# Designing a minibinder for an Fe2OG dioxygenase domain

A lone tryptophan sits on a loop at this binding site, among helices bearing acidic, polar and hydrophobic side chains. The target is an Fe2OG dioxygenase domain-containing protein from Bdellovibrionales, possibly just one domain of it, and the minibinder has 88 residues. All structures here are predicted, and every outcome is computed from them rather than measured.

Target sequence: MHKLFVTQVYQAKIKTDLKDLEQEIYQIQNADIEGKKWSSSHYPNGYTSYGSWDQLQQMSSTFANLEKRIDLHVHKFTQALGYDLPKKSLRMNSFWVNIMPAGALHTAHIHPHSVVSGTYYVSIPPRASAIKFEDPRLVSFMNSPLVKPKAAKELQRFFSLAPKAGDVVLFESWLKHEVPMNQSKQPRISVSFNYDWA

Starting binder: MTPSEVIGRNYIIIVDFLFRFFEENVDPEDLDKAKVRILAMGKEGDEYFFNLEVTVPERLVPEMKERLEEVMREYGITRVTLKIKDVN

Computed backbone of the complex, before any changes:
Amino acid sequence: MHKLFVTQVYQAKIKTDLKDLEQEIYQIQNADIEGKKWSSSHYPNGYTSYGSWDQLQQMSSTFANLEKRIDLHVHKFTQALGYDLPKKSLRMNSFWVNIMPAGALHTAHIHPHSVVSGTYYVSIPPRASAIKFEDPRLVSFMNSPLVKPKAAKELQRFFSLAPKAGDVVLFESWLKHEVPMNQSKQPRISVSFNYDWA
Amino acid sequence: MTPSEVIGRNYIIIVDFLFRFFEENVDPEDLDKAKVRILAMGKEGDEYFFNLEVTVPERLVPEMKERLEEVMREYGITRVTLKIKDVN
């Protein structure tokens, strides 16, 4: 059996001061009046700075140092993907916060105009929502039978991760994903980013 | 500009000054210890405020504050509060 067109998702741990990150994230939210207004319309029950303050690496040493750590993991991921990249050809071009209280969700989407996207998880309470990926060929399966629920996970049409605080998850920006409704009573806090050609 | 855009723009001016000040004035062996953290920022009435924690060699604090005040005047920034921590 030959395996073709394998989609890869990268996961690793980055040890940081999560309390410092969390404190600074809440200060960003408190000050981002327009971002909260934007979020009430575009991010049901949640907050994101995606449409307002999406350059976190410029805002503090805490975020700048996190960016440097993520850069190393993006390098590892692009090597594992077999990308033919000149040195320093990819850079983080957006970096934003997400706060998802109980009942918040983020619908399925992709990241246009980017090569690699990802999320670093700051506070993940018990039973917090996962990140769910969709097979990019889904629309082509038309008349195909269902996959057996107990079949190997790489054969399934959807794949869910349940990251922990301190995890970074990387994926190619064309990979469709969503964040299911947060069923925890405590907020799920993360920072997301895109890398693109420099 | 919206209030959040003013806060963001002015905050970045302050932090960019501080990072550049570190690069120009902090000895190389201490540079990784120089830090800026967000404590608070926002708008009270018609005035924007910015509270930061700055870790920097104590000997540099007077010059840093003087040059920051020059930047504040240039960009019309009126209210910056620094909580100073020594690198040692």
């Amino acid at each position: 059996m030959h395996k073709l067109f394998v989609t890869q998702v990268y996961q690793a741990k980055i040890k940081t001061d999560l309390k410092d990150l969390e404190q600074e994230i809440y200060q960003i939210q408190n000050a981002d009046i327009e971002g909260k207004k934007w979020s009430s319309s575009h991010y049901p029950n949640g907050y994101t700075s995606y449409g307002s303050w999406d350059q976190l690496q410029q805002m503090s040493s805490t975020f700048a140092n996190l960016e440097k750590r993520i850069d190393l993991h993006v390098h590892k991921f692009t090597q594992a993907l077999g990308y033919d990249l000149p040195k320093k050809s990819l850079r983080m071009n957006s970096f934003w916060v997400n706060i998802m209280p109980a009942g918040a969700l983020h619908t399925a989407h992709i990241h246009p105009h980017s090569v690699v996207s990802g999320t670093y998880y700051v506070s993940i309470p018990p039973r917090a929502s996962a990140i769910k990926f969709e097979d990019p060929r889904l629309v082509s399966f038309m008349n195909s039978p269902l996959v057996k629920p107990k079949a190997a996970k790489e054969l399934q049409r959807f794949f869910s991760l349940a990251p922990k605080a301190g995890d970074v998850v990387l994926f190619e920006s064309w990979l469709k994903h969503e964040v299911p409704m947060n069923q925890s009573k405590q907020p799920r806090i993360s920072v997301s980013f895109n890398y693109d050609w420099a | 500009m919206t209030p959040s855009e003013v806060i963001g723009r002015n905050y970045i001016i302050i932090v960019d000054f501080l990072f550049r000040f570190f690069e120009e004035n902090v000895d190389p062996e201490d540079l990784d210890k120089a830090k800026v953290r967000i404590l608070a920022m926002g708008k009270e009435g018609d005035e924007y405020f910015f509270n930061l924690e700055v870790t920097v060699p104590e000997r540099l604090v007077p010059e840093m504050k003087e040059r920051l005040e020059e930047v504040m005047r240039e960009y019309g920034i009126t209210r910056v509060t620094l909580k100073i921590k020594d690198v040692n």

The binder presents its first helix and first strand to the site around the target's Trp53. Each variant is compared with the working design, the best so far.

## E23D + M41L

The binder's Glu23, on the helix, has no steady target contact, while its Met41, on the strand, rests against the target's Ile28, Ala31 and Trp53. What happens when both are shortened?

Result: The variant ranks better and becomes the working design. Leu41 packs against the target's Gln27 and Ile28, and its backbone hydrogen-bonds to Gln27 and Asn30. Asp23 makes no steady contact, so leucine is the likelier cause, though neither substitution is tested alone.

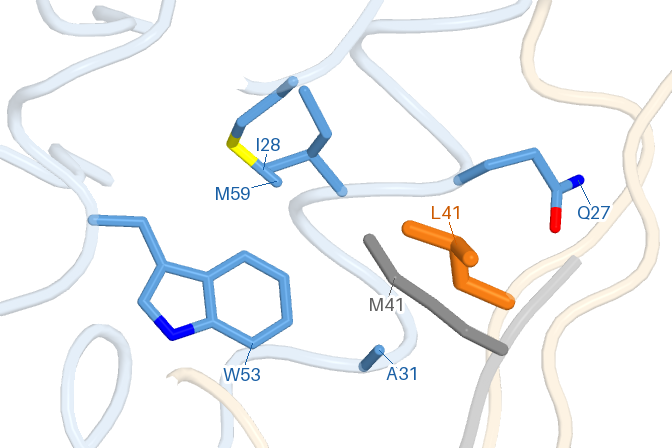
M41L near target Gln27, Ile28, Ala31 and Trp53, with the old side chain gray, the new one orange and target residues blue. The close-ups each come from a single predicted structure, whose polar contacts are dashed; some don't hold up in repeat predictions, and the text doesn't count them.

## K35R

On the strand, the binder's Lys35 lies against the target's Ser61. How does another positive side chain compare?

Result: It ranks worse. Arg35 still meets Ser61, but the binder's Leu41 loses the target's Gln27 and Ile28. The larger headgroup may nudge the strand.

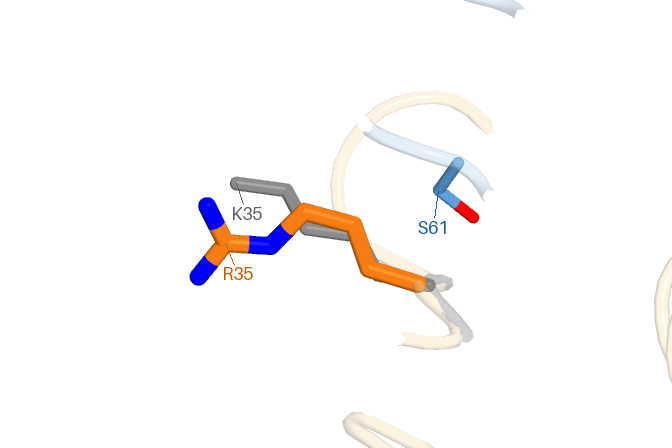
K35R beside target Ser61.

## V15F

The binder's helical Val15 touches the target's Met59. What does an aromatic ring do here?

Result: The variant ranks far worse, with no reliable binding pose. The space probably fits a small hydrophobic side chain but not a ring.

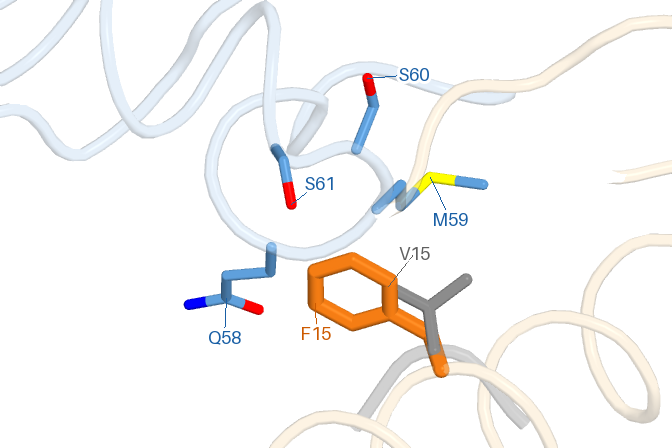
V15F with target Gln58, Met59, Ser60 and Ser61.

## I38A + L39E

The binder's Ile38 nestles among the target's Glu24, Gln27, Ile28 and Ser60, and the backbone of neighboring Leu39 hydrogen-bonds to the target's Gln23. How do alanine and glutamate fare?

Result: Far worse; the prediction cannot place the binder with confidence. Lost packing at 38 or added negative charge near an acidic helix could each be responsible.

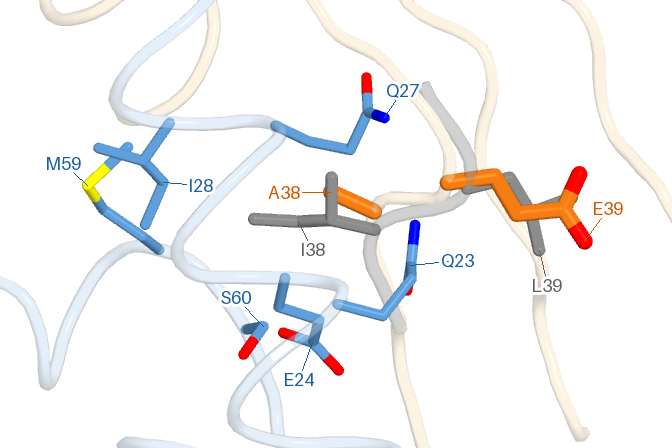
I38A + L39E laid onto the earlier pose, near target Gln23, Glu24, Gln27, Ile28 and Ser60.

## S4R + K35H

Ser4, near the start of the binder's helix, touches the target's Glu34, and binder Lys35 touches target Ser61. What follows from arginine and histidine?

Result: The pair ranks far worse. Arg4 reaches the target's Ser52 and Trp53, and His35 hydrogen-bonds to its Thr62. However, binder Arg37 loses its salt bridge to target Glu24, and Leu41 loses packing. These losses may outweigh the gains.

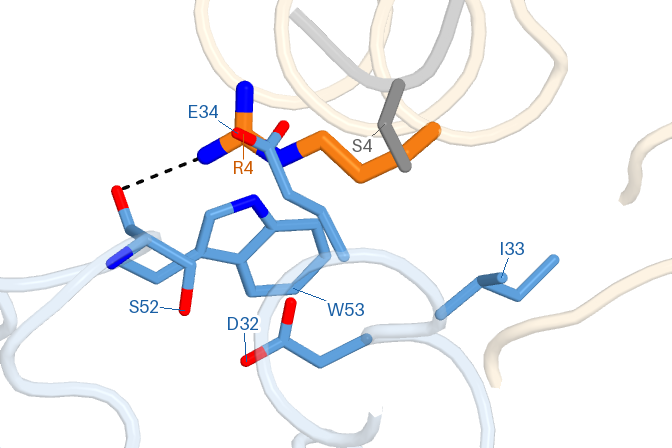
S4R with target Asp32, Ile33, Glu34, Ser52 and Trp53.

## T2S + F19L

The binder's loop residue Thr2 grazes the target's Glu34, and its helical Phe19 covers the target's Ser60 and Ser61. What if both shrink?

Result: This ranks far worse. Ser2 gains a hydrogen bond to Glu34, but Leu19 only brushes Ser61, and the binder's Leu41 again loses contacts. Losing the ring's broad surface is a plausible cause, though it is not isolated.

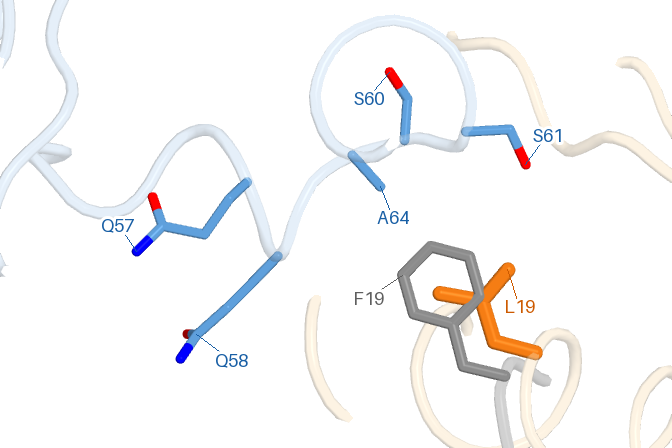
F19L near target Gln57, Gln58, Ser60, Ser61 and Ala64.

## I12S + L41Y

On the binder's helix, Ile12 packs against the target's Gln58 and Met59, while binder Leu41 meets target Gln27, Ile28 and Asn30. What do two hydroxyl-bearing replacements do?

Result: They rank far worse and leave the pose uncertain. Serine may strip hydrophobic cover from Met59, or tyrosine may fit poorly.

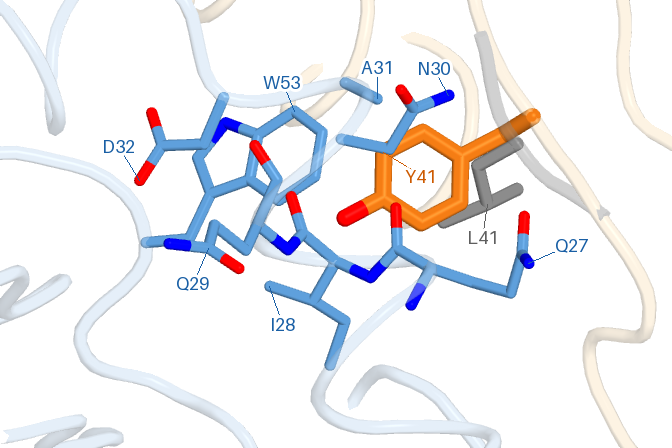
L41Y laid onto the earlier pose, near target Gln27, Ile28, Asn30 and Trp53.

## Y11Q

The binder's helical Tyr11 leans on the target's Met59 and hydrogen-bonds to its backbone. How does glutamine compare?

Result: Glutamine ranks better, and this variant is the new working design. Gln11 keeps both interactions, while binder Ser4 gains hydrogen bonds to the target's Asp32 and Glu34. Some strand contacts with target Gln27 disappear. A slimmer side chain may let the helix settle more favorably.

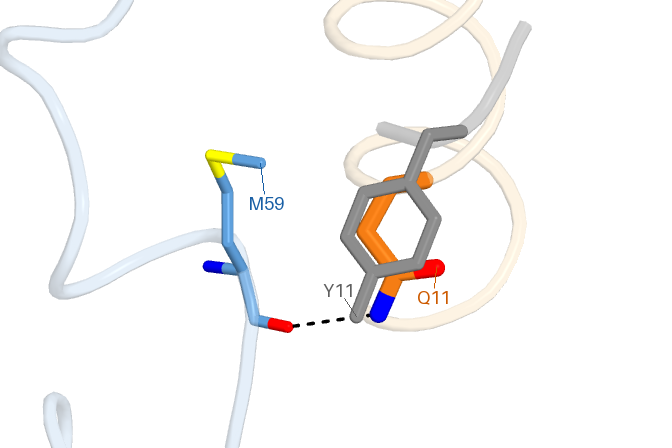
Y11Q beside target Met59.

## V36A + I38E

The binder's Val36 forms backbone hydrogen bonds with the target's Ser61. Its Ile38 now touches the target's Glu24 and Ser60, with a backbone hydrogen bond to Glu24. What comes of alanine and glutamate here?

Result: No dependable pose emerges, and the variant ranks far worse. Glu38 would likely repel Glu24, while alanine could weaken the strand.

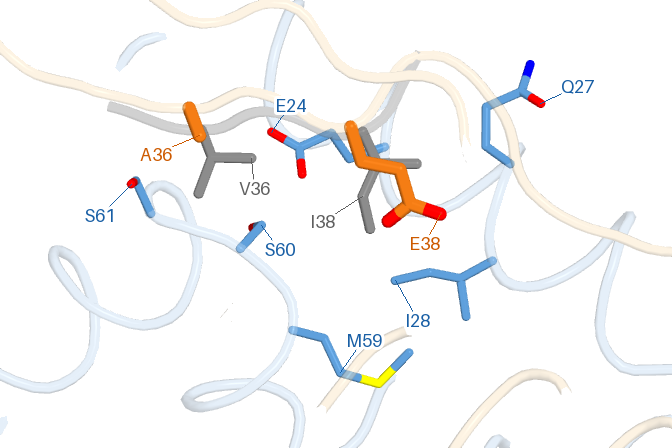
V36A + I38E laid onto the earlier pose, near target Glu24, Ile28, Ser60 and Ser61.

## Q11E + I12M

Binder residues Gln11 and Ile12 both contact the target's Met59, and Ile12 also meets Gln58. What is the effect of an acid and a flexible methionine?

Result: The variant ranks far worse, and the pose shifts. Glu11 merely skims the target's Leu138, Met12 has no steady partner, and binder Ser4 loses hydrogen bonds. A charge beside Met59 may be costly, but methionine could contribute too.

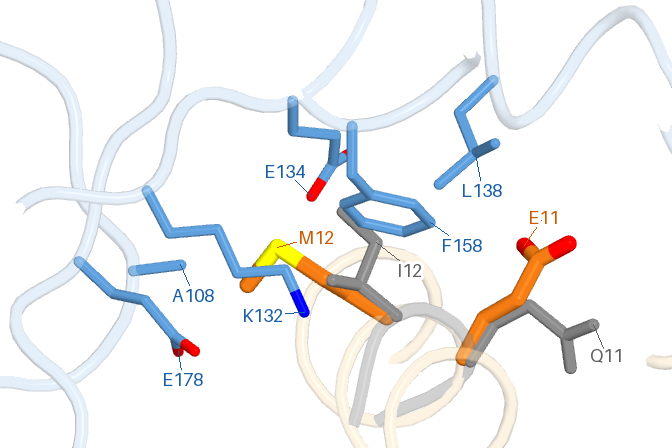
Q11E + I12M with the old binder laid onto the new pose, near target Lys132, Glu134, Leu138 and Phe158.

## R37E

From the strand, the binder's Arg37 forms salt bridges with the target's Asp20 and Glu24. What does reversing its charge do?

Result: This single substitution ranks far worse, with no credible pose. Attraction to the two carboxylates presumably turns into repulsion.

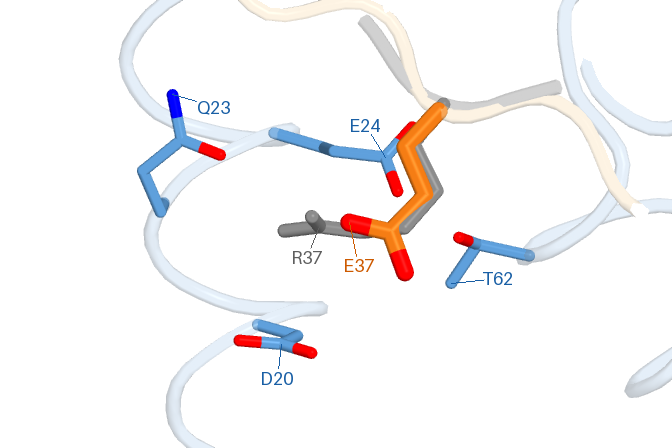
R37E laid onto the earlier pose, near target Asp20, Gln23, Glu24 and Thr62.

## F19W + A40P

The binder's Phe19 now rests on the target's Ser61 and Ala64, and its strand residue Ala40 lightly touches the target's Gln27. How do tryptophan and proline fare?

Result: Together they rank far worse, and the binder's placement is unresolved. The larger ring may crowd the site, or proline, lacking a backbone NH, may disrupt the strand.

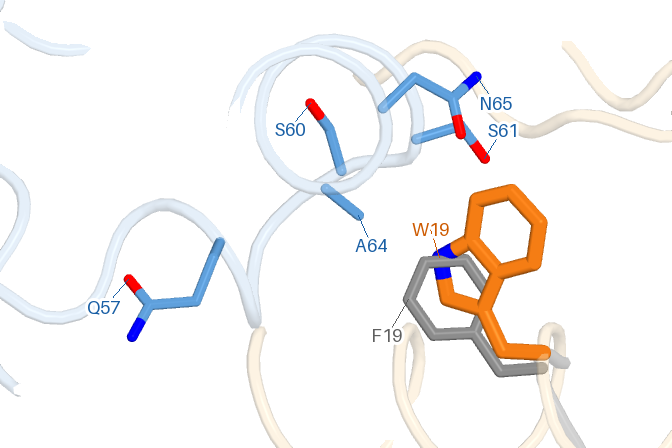
F19W laid onto the earlier pose, near target Gln57, Ser60, Ser61, Ala64 and Asn65.

## S4Y

The binder's Ser4 now hydrogen-bonds with the target's Asp32, Ile33, Glu34 and Trp53, through side-chain and backbone atoms. What changes with tyrosine?

Result: The ranking is worse. Tyr4 packs against the target's Glu34, Ser52 and Trp53 but retains only the backbone hydrogen bond to Trp53. A small hydroxyl probably reaches partners that a long side chain overshoots.

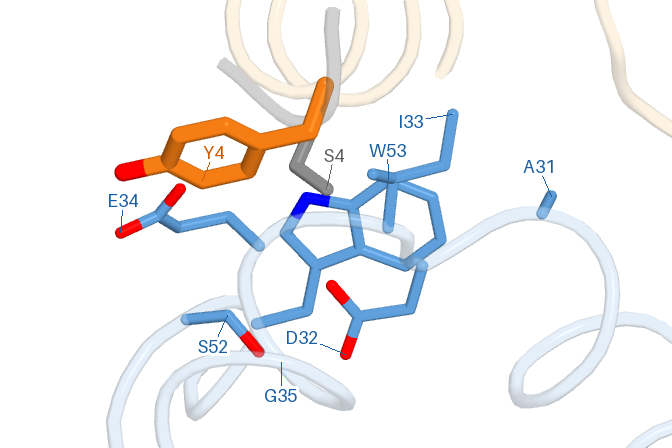
S4Y with target Asp32, Ile33, Glu34, Ser52 and Trp53.

## L41F

In the working design, binder Leu41 makes only glancing contact with the target's Ala31. What does phenylalanine do there?

Result: It ranks about the same, so leucine stays. Phe41 packs against the target's Ile28, Ala31, Trp53 and Met59; the contacts do not explain why this brings no gain. A ring is evidently tolerated, which suggests that I12S + L41Y suffered from the serine or from tyrosine's hydroxyl.

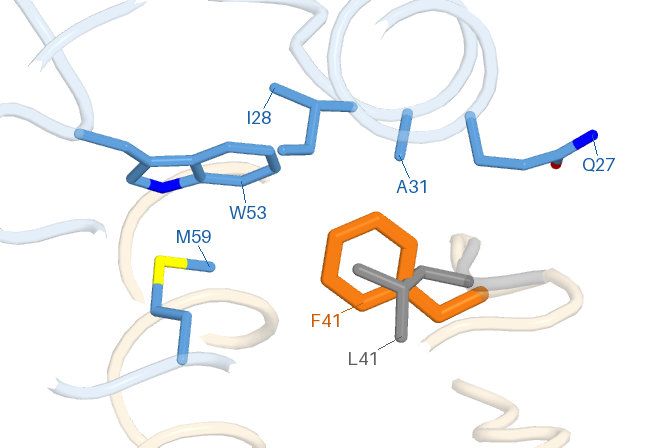
L41F with target Gln27, Ile28, Ala31, Trp53 and Met59.

## Q11I

The binder's Gln11 touches the target's Met59 and hydrogen-bonds to its backbone. How does a nonpolar side chain compare?

Result: The two rank about level, and glutamine is kept. Ile11 preserves the packing without the hydrogen bond, so moderate size and lack of charge seem to matter more than that bond.

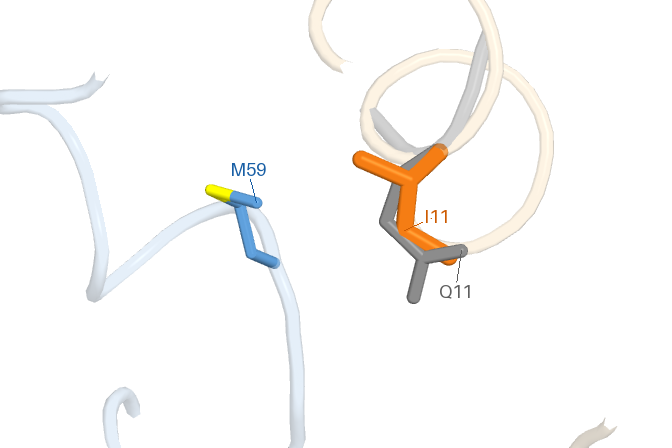
Q11I beside target Met59.

## P3A + M64L

Pro3, at the start of the binder's first helix, grazes the target's Ile33 and Glu34. Met64, on its third helix, has no steady target contact. What follows from replacing both?

Result: The ranking hardly moves, and neither substitution is kept. Ala3 adds a backbone hydrogen bond to Glu34, while Leu64 still has no steady partner. Both positions appear peripheral.

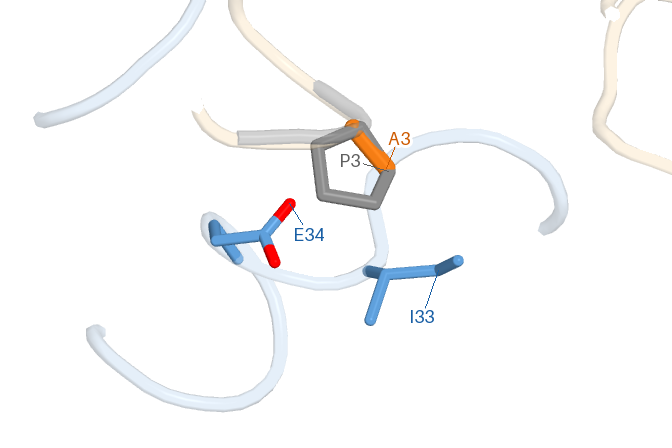
P3A beside target Ile33 and Glu34.

## The final design

The best design carries Y11Q + E23D + M41L. It ranks far better than the start, and its interface is predicted with confidence.

Final binder: MTPSEVIGRNQIIIVDFLFRFFDENVDPEDLDKAKVRILALGKEGDEYFFNLEVTVPERLVPEMKERLEEVMREYGITRVTLKIKDVN

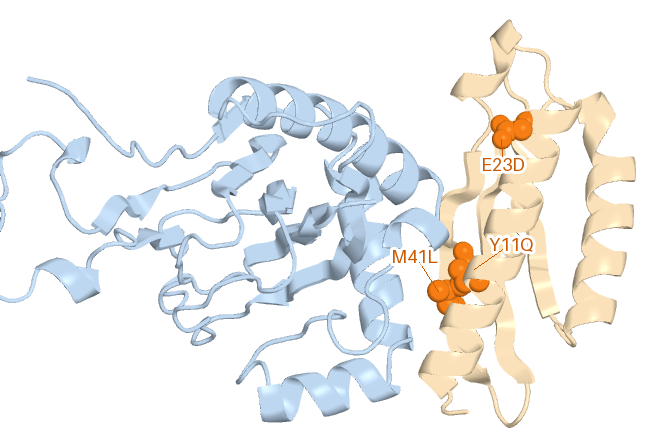
The final complex, with the target pale blue, the binder pale orange and side chains that differ from the start as orange spheres.

## What this target wants

On the binder's helix, the predictions favor a small hydrogen-bonding serine at position 4, facing the target's Asp32 to Glu34, with Ile7 against target Trp53. Around the target's Met59, they favor a medium, uncharged residue at binder position 11 and compact hydrophobic ones at 12 and 15. Phenylalanine is favored at 19, although the evidence for 12 and 19 comes only from paired substitutions.

On the strand, they favor lysine at 35, the Val36 backbone bonded to target Ser61, and a positive Arg37 facing target Asp20 and Glu24. Ile38 appears worth keeping, again from paired substitutions, and position 41 accepts leucine or phenylalanine.

The predictions disfavor bulk at 4 and 15 and negative charge at 37, and more tentatively acids at 11, 38 and 39 or proline at 40. Additional contacts alone do not guarantee stronger predicted binding.